# Interface chemistry of a minibinder against GemA

How do you grip a largely helical surface where charged and polar side chains surround an exposed tryptophan and small alanines? A binder has to cover the nonpolar parts without stranding the polar ones. The target here is the regulatory protein GemA from Filifactor villosus, possibly a single domain of it, and the binder has 93 residues. Every structure and binding outcome below is computed rather than measured.

Target sequence: MKANQYKNKEINRAQINKIWASAAERGMSKEDLYALIFSVAKKESMKALTWIEANAVINRIVGAEESEIYQNKVGRQSTERMRRKIHMLVKTLGWDNNPARIQGFCKKMFGVEKVEWLSAKQCYQLIEALKKIIAREEAENEDHQAPGAEV

Starting binder: MSKKELKKKAKKLIKLLKEVIKVIEKIKDFDEDDAKSLRFLKATVKFLKNVLKDIDSSDEEFMEQQQGFIKYMKKKAKKLLKKLKKKLKKQKK

Predicted complex (target, then binder):
């Protein structure tokens, strides 16, 4: 038995228009767009895409947090989860006792002082930066026989 | 739709987009949403110019998709133009 319902659902007109609008916005050529389509679905025709594949192409062009699907229910919840993740990373670094430190970091990186003011994209970028700092500090502590410092 | 008719619609849309660009550039209280709209409009004009170059060598799938895209963008551009003209009216210039 093959459960092909979503795999057999065809791309619709709204998705086609969204793909072309997103490609135009990103400055993608027709050739760049069709290369991306082939990368995602191994198909040379946009009309051959399934509904699911079309959404995957849209997400690849605009990023998950900026897609229409992402901005409905999941995007709002994901931004909240990202803010909670940021709070946890700040605590791991010991910056939670000095709010000026994360505020200064956000101001320098994004031009805004509060994590609550960051877009979903900015939250993602902040998470990746904080993870890098934590990983670097953990590697340094192991190399130097660190006393397991929480600051 | 013929290639000639699609070219005509693409050129008309480019003219409409350029009109919207001229209007948005007159906004004194220019915010980040205006900046995003301006970048999107300019990118779409550049894209449509490339569509015009590609039409004669294009298959029917591409032509049908561009017809739908042009109709879609025309609706968005007219809606944005109406919004921007109201914004200009409120600023005393």
């Amino acid at each position: 038995m093959k459960a092909n319902q979503y795999k057999n659902k065809e791309i619709n007109r709204a998705q086609i228009n969204k793909i072309w609008a997103s490609a135009a916005e990103r400055g993608m050529s027709k050739e760049d767009l069709y290369a991306l389509i082939f990368s995602v679905a191994k198909k040379e025709s946009m009309k051959a895409l399934t509904w699911i594949e079309a959404n995957a192409v849209i997400n690849r062009i605009v990023g998950a947090e900026e897609s229409e699907i992402y901005q409905n229910k999941v995007g709002r919840q994901s931004t909240e989860r990202m803010r909670r993740k940021i709070h946890m990373l700040v605590k791991t670094l010991g910056w939670d006792n000095n709010p000026a430190r994360i505020q200064g970091f956000c101001k320098k990186m994004f031009g805004v002082e509060k994590v609550e003011w960051l877009s979903a994209k900015q939250c993602y970028q902040l998470i990746e930066a904080l993870k890098k700092i934590i990983a670097r500090e953990e590697a340094e502590n192991e190399d130097h026989q660190a006393p397991g410092a929480e600051v | 739709m013929s290639k000639k008719e699609l070219k005509k619609k693409a050129k008309k849309l480019i003219k409409l987009l350029k009109e919207v660009i001229k209007v948005i550039e007159k906004i004194k209280d220019f915010d980040e949403d205006d900046a995003k709209s301006l970048r999107f409009l300019k990118a779409t004009v550049k894209f449509l110019k490339n569509v015009l170059k590609d039409i004669d060598s294009s298959d029917e799938e591409f032509m049908e998709q561009q017809q739908g895209f042009i109709k879609y963008m025309k609706k968005k551009a007219k809606k944005l133009l109406k919004k921007l003209k109201k914004k200009l009216k409120k600023q005393k210039k």

At the outset, binder helices 2 and 3 gather around the target's Trp20, with polar contacts toward its Ser45 and Lys47. Each trial mutates the running best and is compared with it.

## Helices 2 and 3 around Trp20 and Lys47

The first trial is Q65D/Q67E, whose affinity probably sinks below the running best, the starting design. Gln65 in binder helix 3 packs against the target's Ile16, Trp20 and Met46 and hydrogen bonds to Trp20. The shorter Asp keeps all of this except Met46, while binder position 67 makes no lasting contact either way. Lost reach or added negative charge could matter, but the contacts don't settle it.

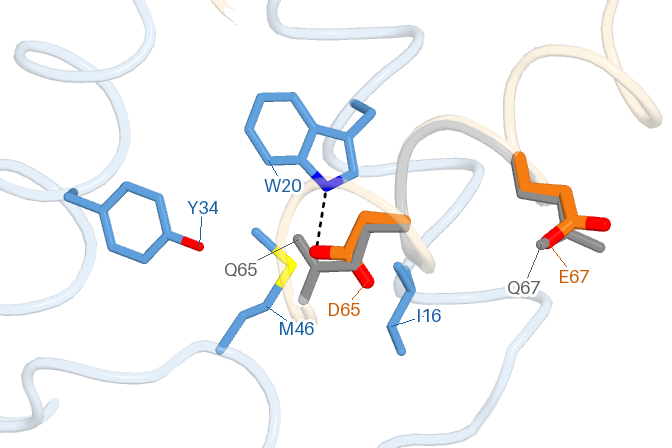
Q65D/Q67E near target Ile16, Trp20, Tyr34 and Met46, with the old binder overlaid on the new pose; old side chains are gray, new ones orange and target residues blue. Only one of the repeated predictions is pictured each time, with dashes for its possible hydrogen bonds; some don't hold up in repeat predictions, and the text doesn't count them.

F47L/E64W is predicted to associate far less readily than the running best. In binder helix 2, Leu47 still touches the target's Trp20 and Ala24. In helix 3, Trp64 trades a salt bridge with target Lys47 for packing on Arg13, Ile16 and Lys47. The binder shifts: its Asp54 pairs with target Lys30, but its Ala43 and Gln65 stop packing on target Glu25 and Trp20, respectively. The added bulk apparently doesn't repay those losses.

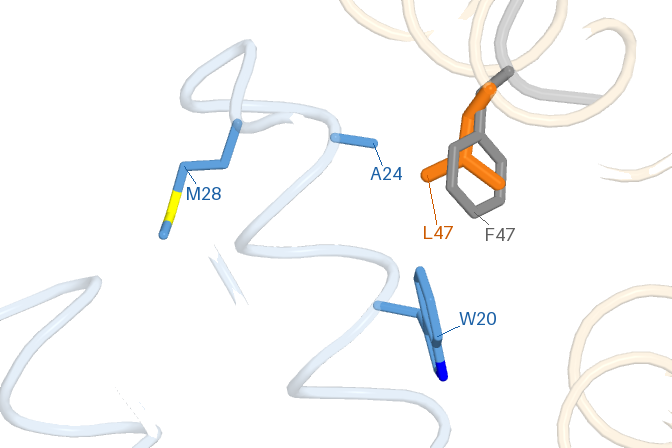
F47L beside the target's Trp20, Ala24 and Met28.

For S58D/F62D, the computed verdict is strongly detrimental, with no reliable binding pose. The binder's loop residue Ser58 only grazes target Lys30, whereas its Phe62 in helix 3 lies against Trp20 and Lys30. A carboxylate near lysine sounds attractive, but it is probably a poor substitute for a ring covering tryptophan.

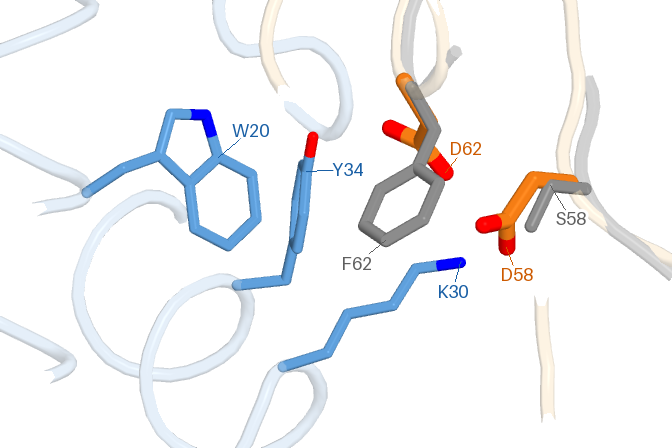
S58D/F62D overlaid on the earlier pose, with target Trp20, Lys30 and Tyr34.

The affinity of E61P/Y72R probably falls far below the running best, and its placement becomes uncertain. Binder Glu61 hydrogen bonds to the target's Ser45 and the backbone of Met46 and Lys47, while binder Tyr72 rests on target Asn17. Proline cannot reproduce the carboxylate's bonds, and arginine replaces a ring with a flexible charge. Either change in helix 3 could be responsible.

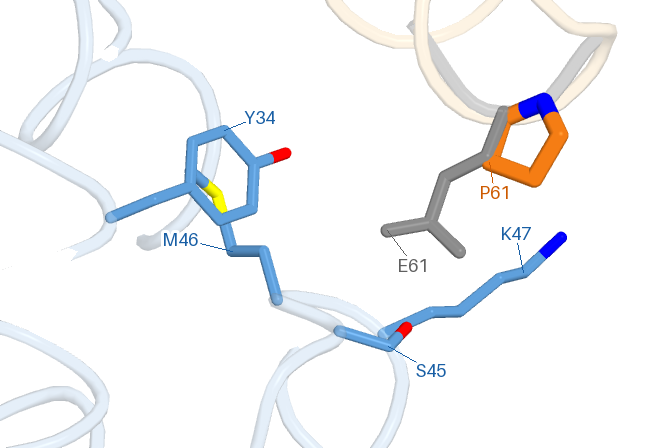
E61P overlaid on the earlier pose, with target Tyr34, Ser45, Met46 and Lys47.

T44W/F47V is expected to bind much less readily, again without a dependable pose. In binder helix 2, Thr44 just brushes target Ala24, and Phe47 covers Trp20 and Ala24. Tryptophan may crowd the first position while valine underfills the second. Both trials that shrink Phe47 fare badly, though each includes another mutation.

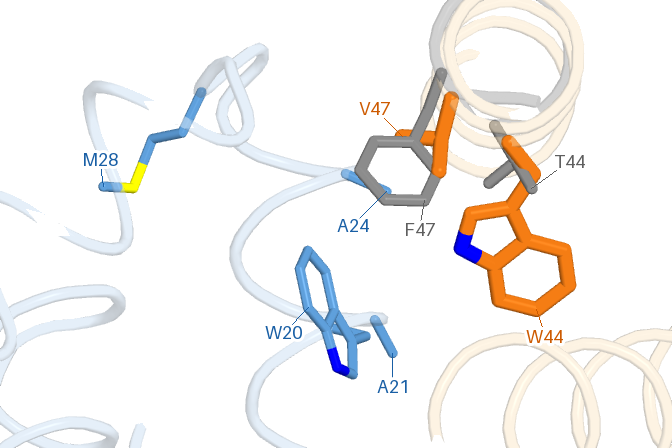
T44W/F47V overlaid on the earlier pose, with target Trp20, Ala21, Ala24 and Met28.

S58T/Q65K comes out strongly detrimental in the prediction, which finds no convincing arrangement. The loop change is conservative, so suspicion falls on binder position 65. Lysine cannot accept a hydrogen bond from the ring NH of target Trp20, as Gln and Asp can, and it brings positive charge toward the target's Arg13 and Lys47.

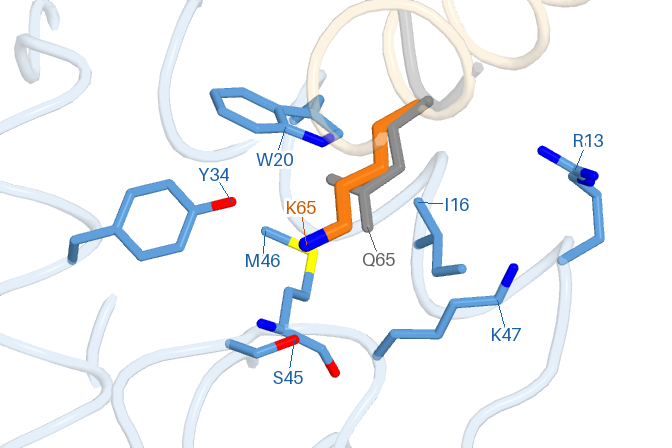
Q65K overlaid on the earlier pose, with target Arg13, Ile16, Trp20, Tyr34, Ser45, Met46 and Lys47.

With E61P/E64D, affinity probably drops far beneath the running best, and the binder has no well-defined position. Its Glu61 hydrogen bonds are removed again, and the acid that pairs with target Lys47 is shortened. Proline is common to this trial and E61P/Y72R, making it the likelier cause, although it is never tested alone.

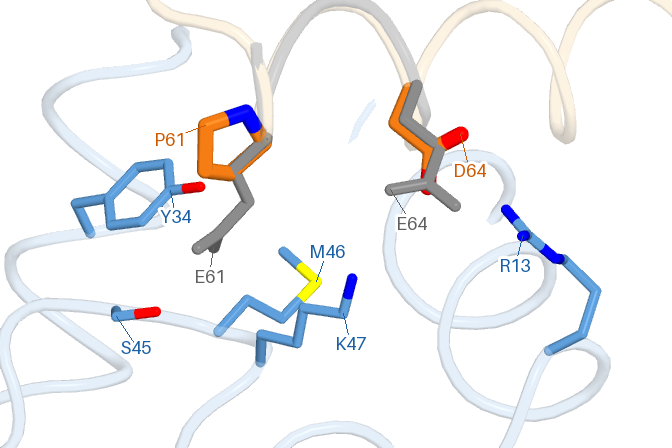
E61P/E64D overlaid on the earlier pose, with target Arg13, Tyr34, Ser45, Met46 and Lys47.

## The loop before helix 2 and neighboring positions

F30P/L38Y is predicted to associate more readily than the running best. Neither Phe30 in the binder's loop nor Leu38 in helix 2 holds a steady target contact. Now Pro30 packs on the target's Glu116 and Trp117, and Tyr38 also meets Trp117. Binder Ala35 joins them there, and binder Arg39 reaches target Ser119.

Proline and tyrosine rings both suit the flat face of tryptophan, so the gain plausibly comes from enclosing a second aromatic anchor. The credit belongs to the pair, and both mutations are carried forward.

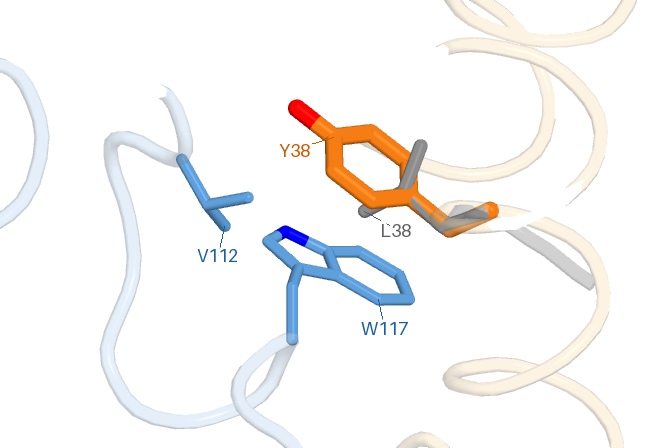
L38Y with target Val112 and Trp117, the old binder overlaid on the new pose.

The computed verdict on P30M/F69T is strongly detrimental, and no pose is trustworthy. Methionine replaces the rigid proline against target Trp117. Threonine, a poor helix former, replaces binder Phe69, which packs on target Trp20 and Ala21 and hydrogen bonds through its backbone to Asn17. Both patches are altered at once, so the blame can't be assigned.

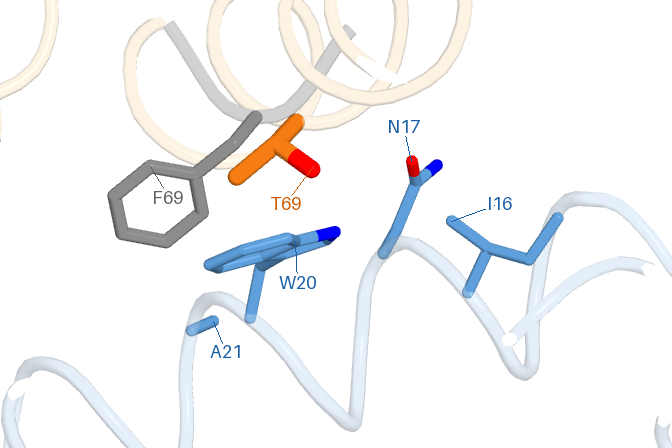
F69T beside the target's Ile16, Asn17, Trp20 and Ala21.

The affinity of A35S/Y72L probably lands well below the running best. Binder Ser35 keeps the packing on target Trp117 and adds a hydrogen bond to the Glu116 backbone. Binder Leu72 still touches target Asn17, but the bond from the binder's Phe69 backbone to Asn17 disappears. These modest changes hardly explain so large a drop, but an extra hydrogen bond clearly guarantees nothing.

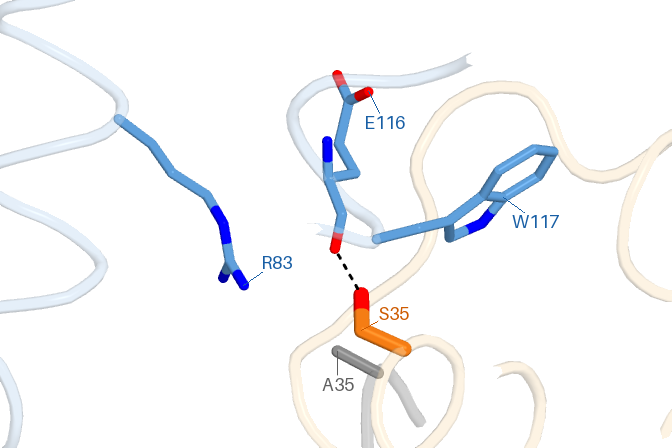
A35S with the target's Arg83, Glu116 and Trp117.

E32D/Q66V is modelled as binding much less readily. Glu32 in binder helix 2 forms a salt bridge with target Arg83, which the shorter Asp scarcely reaches. Val66 in helix 3 makes fuller contact with target Trp20, yet binder Gln65 and Phe69 lose their hydrogen bonds to Trp20 and Asn17. Binder Phe62 gains target Tyr34, and binder Asp54 meets Lys30 but approaches the like-charged target Glu31. The polar losses seem to outweigh the new packing.

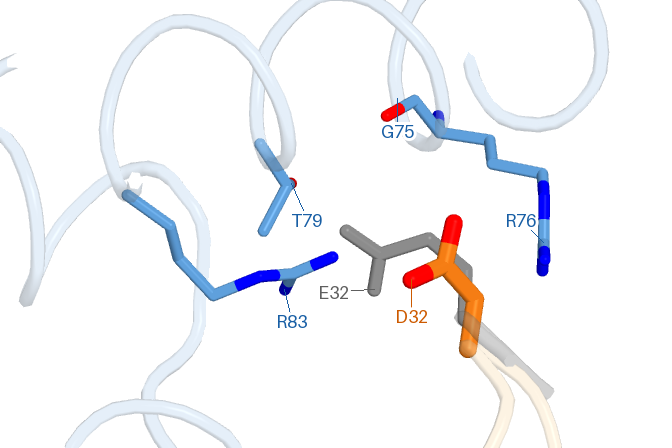
E32D with the target's Gly75, Arg76, Thr79 and Arg83.

E25F/R39K earns a strongly detrimental prediction. The binder's own Glu25, in helix 1, only skims target Trp117, and Phe finds no steady contact. Binder Arg39 hydrogen bonds to the backbone of target Trp117 and Leu118 and packs on Ser119; Lys keeps none of this. The pose shifts, and binder Pro30, Ala35 and Tyr38 all leave Trp117. Arginine's broad hydrogen-bonding head may secure this patch in a way charge alone cannot.

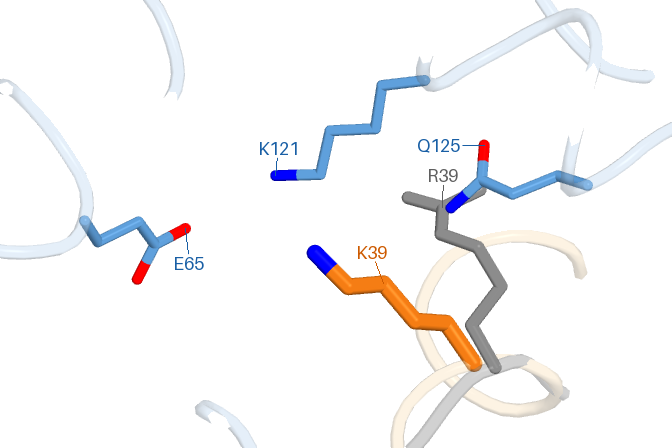
R39K with target Glu65, Lys121 and Gln125, the old binder overlaid on the new pose.

## The target helix from Asn17 to Glu25

The affinity of F40A/Q66M probably rises above the running best. Phe40 in binder helix 2 lies on the target's Ala21 and Glu25, and Ala retains only Glu25. At binder position 66, Met turns a glancing touch on target Trp20 into real packing. Binder Phe69 now reaches target Ala24, while binder Tyr72 and Met73 settle on Ala21.

Removing the ring may let helix 3 sit closer while methionine molds itself to the tryptophan, though their contributions aren't separated. Both mutations are carried forward.

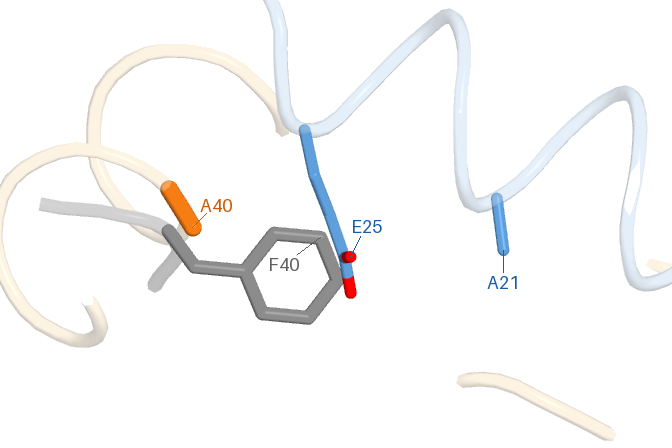
F40A beside the target's Ala21 and Glu25.

M66Q/M73N is expected to associate far less readily than the running best. Binder Gln66 again makes only marginal contact with target Trp20, and Asn73 leaves target Ala21. Binder Phe69 and Tyr72 lose Ala24 and Ala21, respectively, and binder Lys76 loses its salt bridge to target Glu25. Gains at target Met46 don't compensate. Polar amides appear to suit this nonpolar stretch poorly.

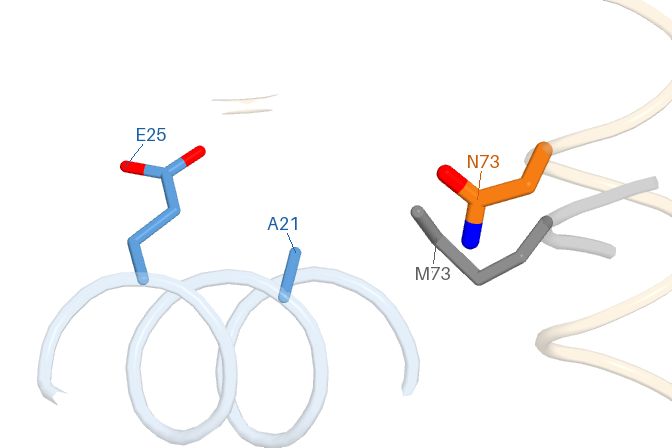
M73N beside the target's Ala21 and Glu25.

For Q65D/F69A, the computed verdict is roughly neutral, and the running best stays. Binder Asp65 preserves the packing on target Ile16 and Trp20 and the hydrogen bond to Trp20. Binder Ala69 gives up Trp20, Ala21 and Ala24 but keeps its backbone bond to target Asn17. The ring thus looks dispensable in this setting. Asp65 looks tolerable too, so its earlier result may reflect Q67E or the different background.

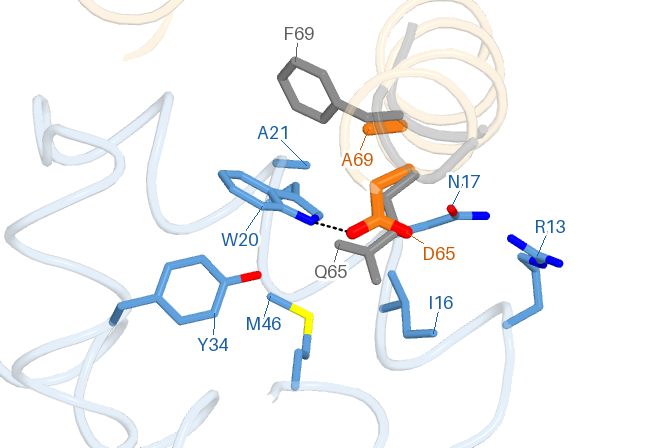
Q65D/F69A with target Arg13, Ile16, Asn17, Trp20, Ala21, Tyr34 and Met46.

The affinity of A40R/M66V probably sinks below the running best. Binder Arg40 adds salt bridges to the target's Glu25 and Glu65, and Val66 still contacts target Trp20. Binder Thr44 gains target Ala24, and binder Phe47 gains Ser29 and Lys30. The contacts don't explain the decline. Exposed salt bridges may be worth little, or the branched valine may suit helix 3 less well than methionine.

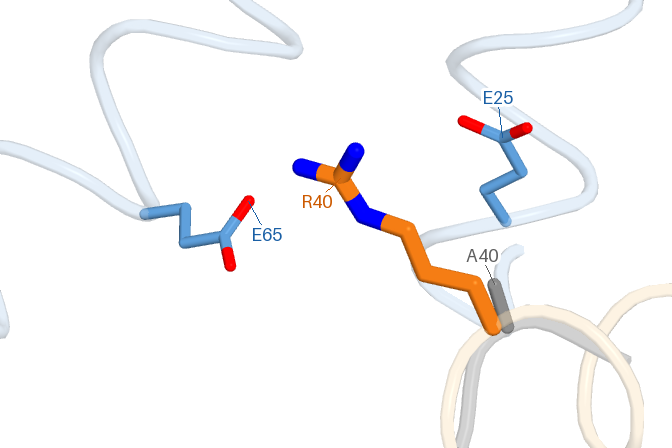
A40R with the target's Glu25 and Glu65.

## What this surface asks of a binder

The best design overall is F30P/L38Y/F40A/Q66M, predicted to bind far better than the start, with a confidently modelled interface.

Final binder: MSKKELKKKAKKLIKLLKEVIKVIEKIKDPDEDDAKSYRALKATVKFLKNVLKDIDSSDEEFMEQMQGFIKYMKKKAKKLLKKLKKKLKKQKK

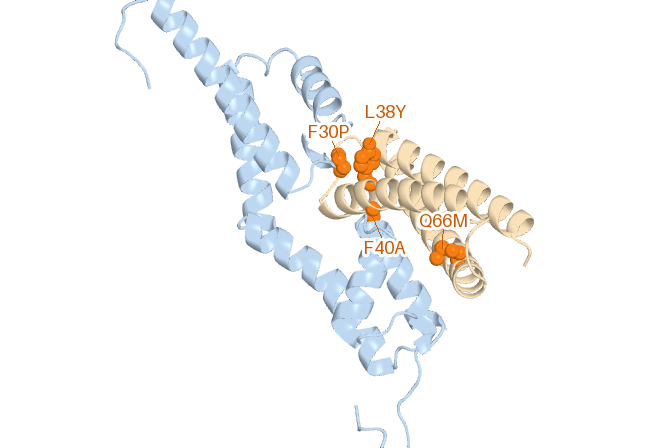
The final complex, with the target pale blue, the binder pale orange and side chains that differ from the start as orange spheres.

The predictions favor covering both target Trp20 and Trp117, with the caveat that every mutation was tested in a pair. Around Trp20, they favor aromatic binder residues at 47 and 62, a flexible nonpolar Met66, and a hydrogen-bond acceptor at 65. Along target Ala21 to Glu25, they favor a small Ala40 beside Tyr72 and Met73, with Lys76 supplying a salt bridge. The ring at binder position 69 seems optional, while its backbone bond to target Asn17 may matter more.

Around target Trp117, the favored binder residues are Pro30, Ala35 and Tyr38, with Arg39 bonding to the target backbone. Full-length glutamates at binder positions 32 and 61 reach target Arg83 and Ser45, respectively.

The predictions argue against proline at binder position 61, charge at 62, lysine at 39 or 65, and polar replacement of the Met66 and Met73 pair. They also discourage adding bulk or salt bridges at the expense of the close fit around the two tryptophans.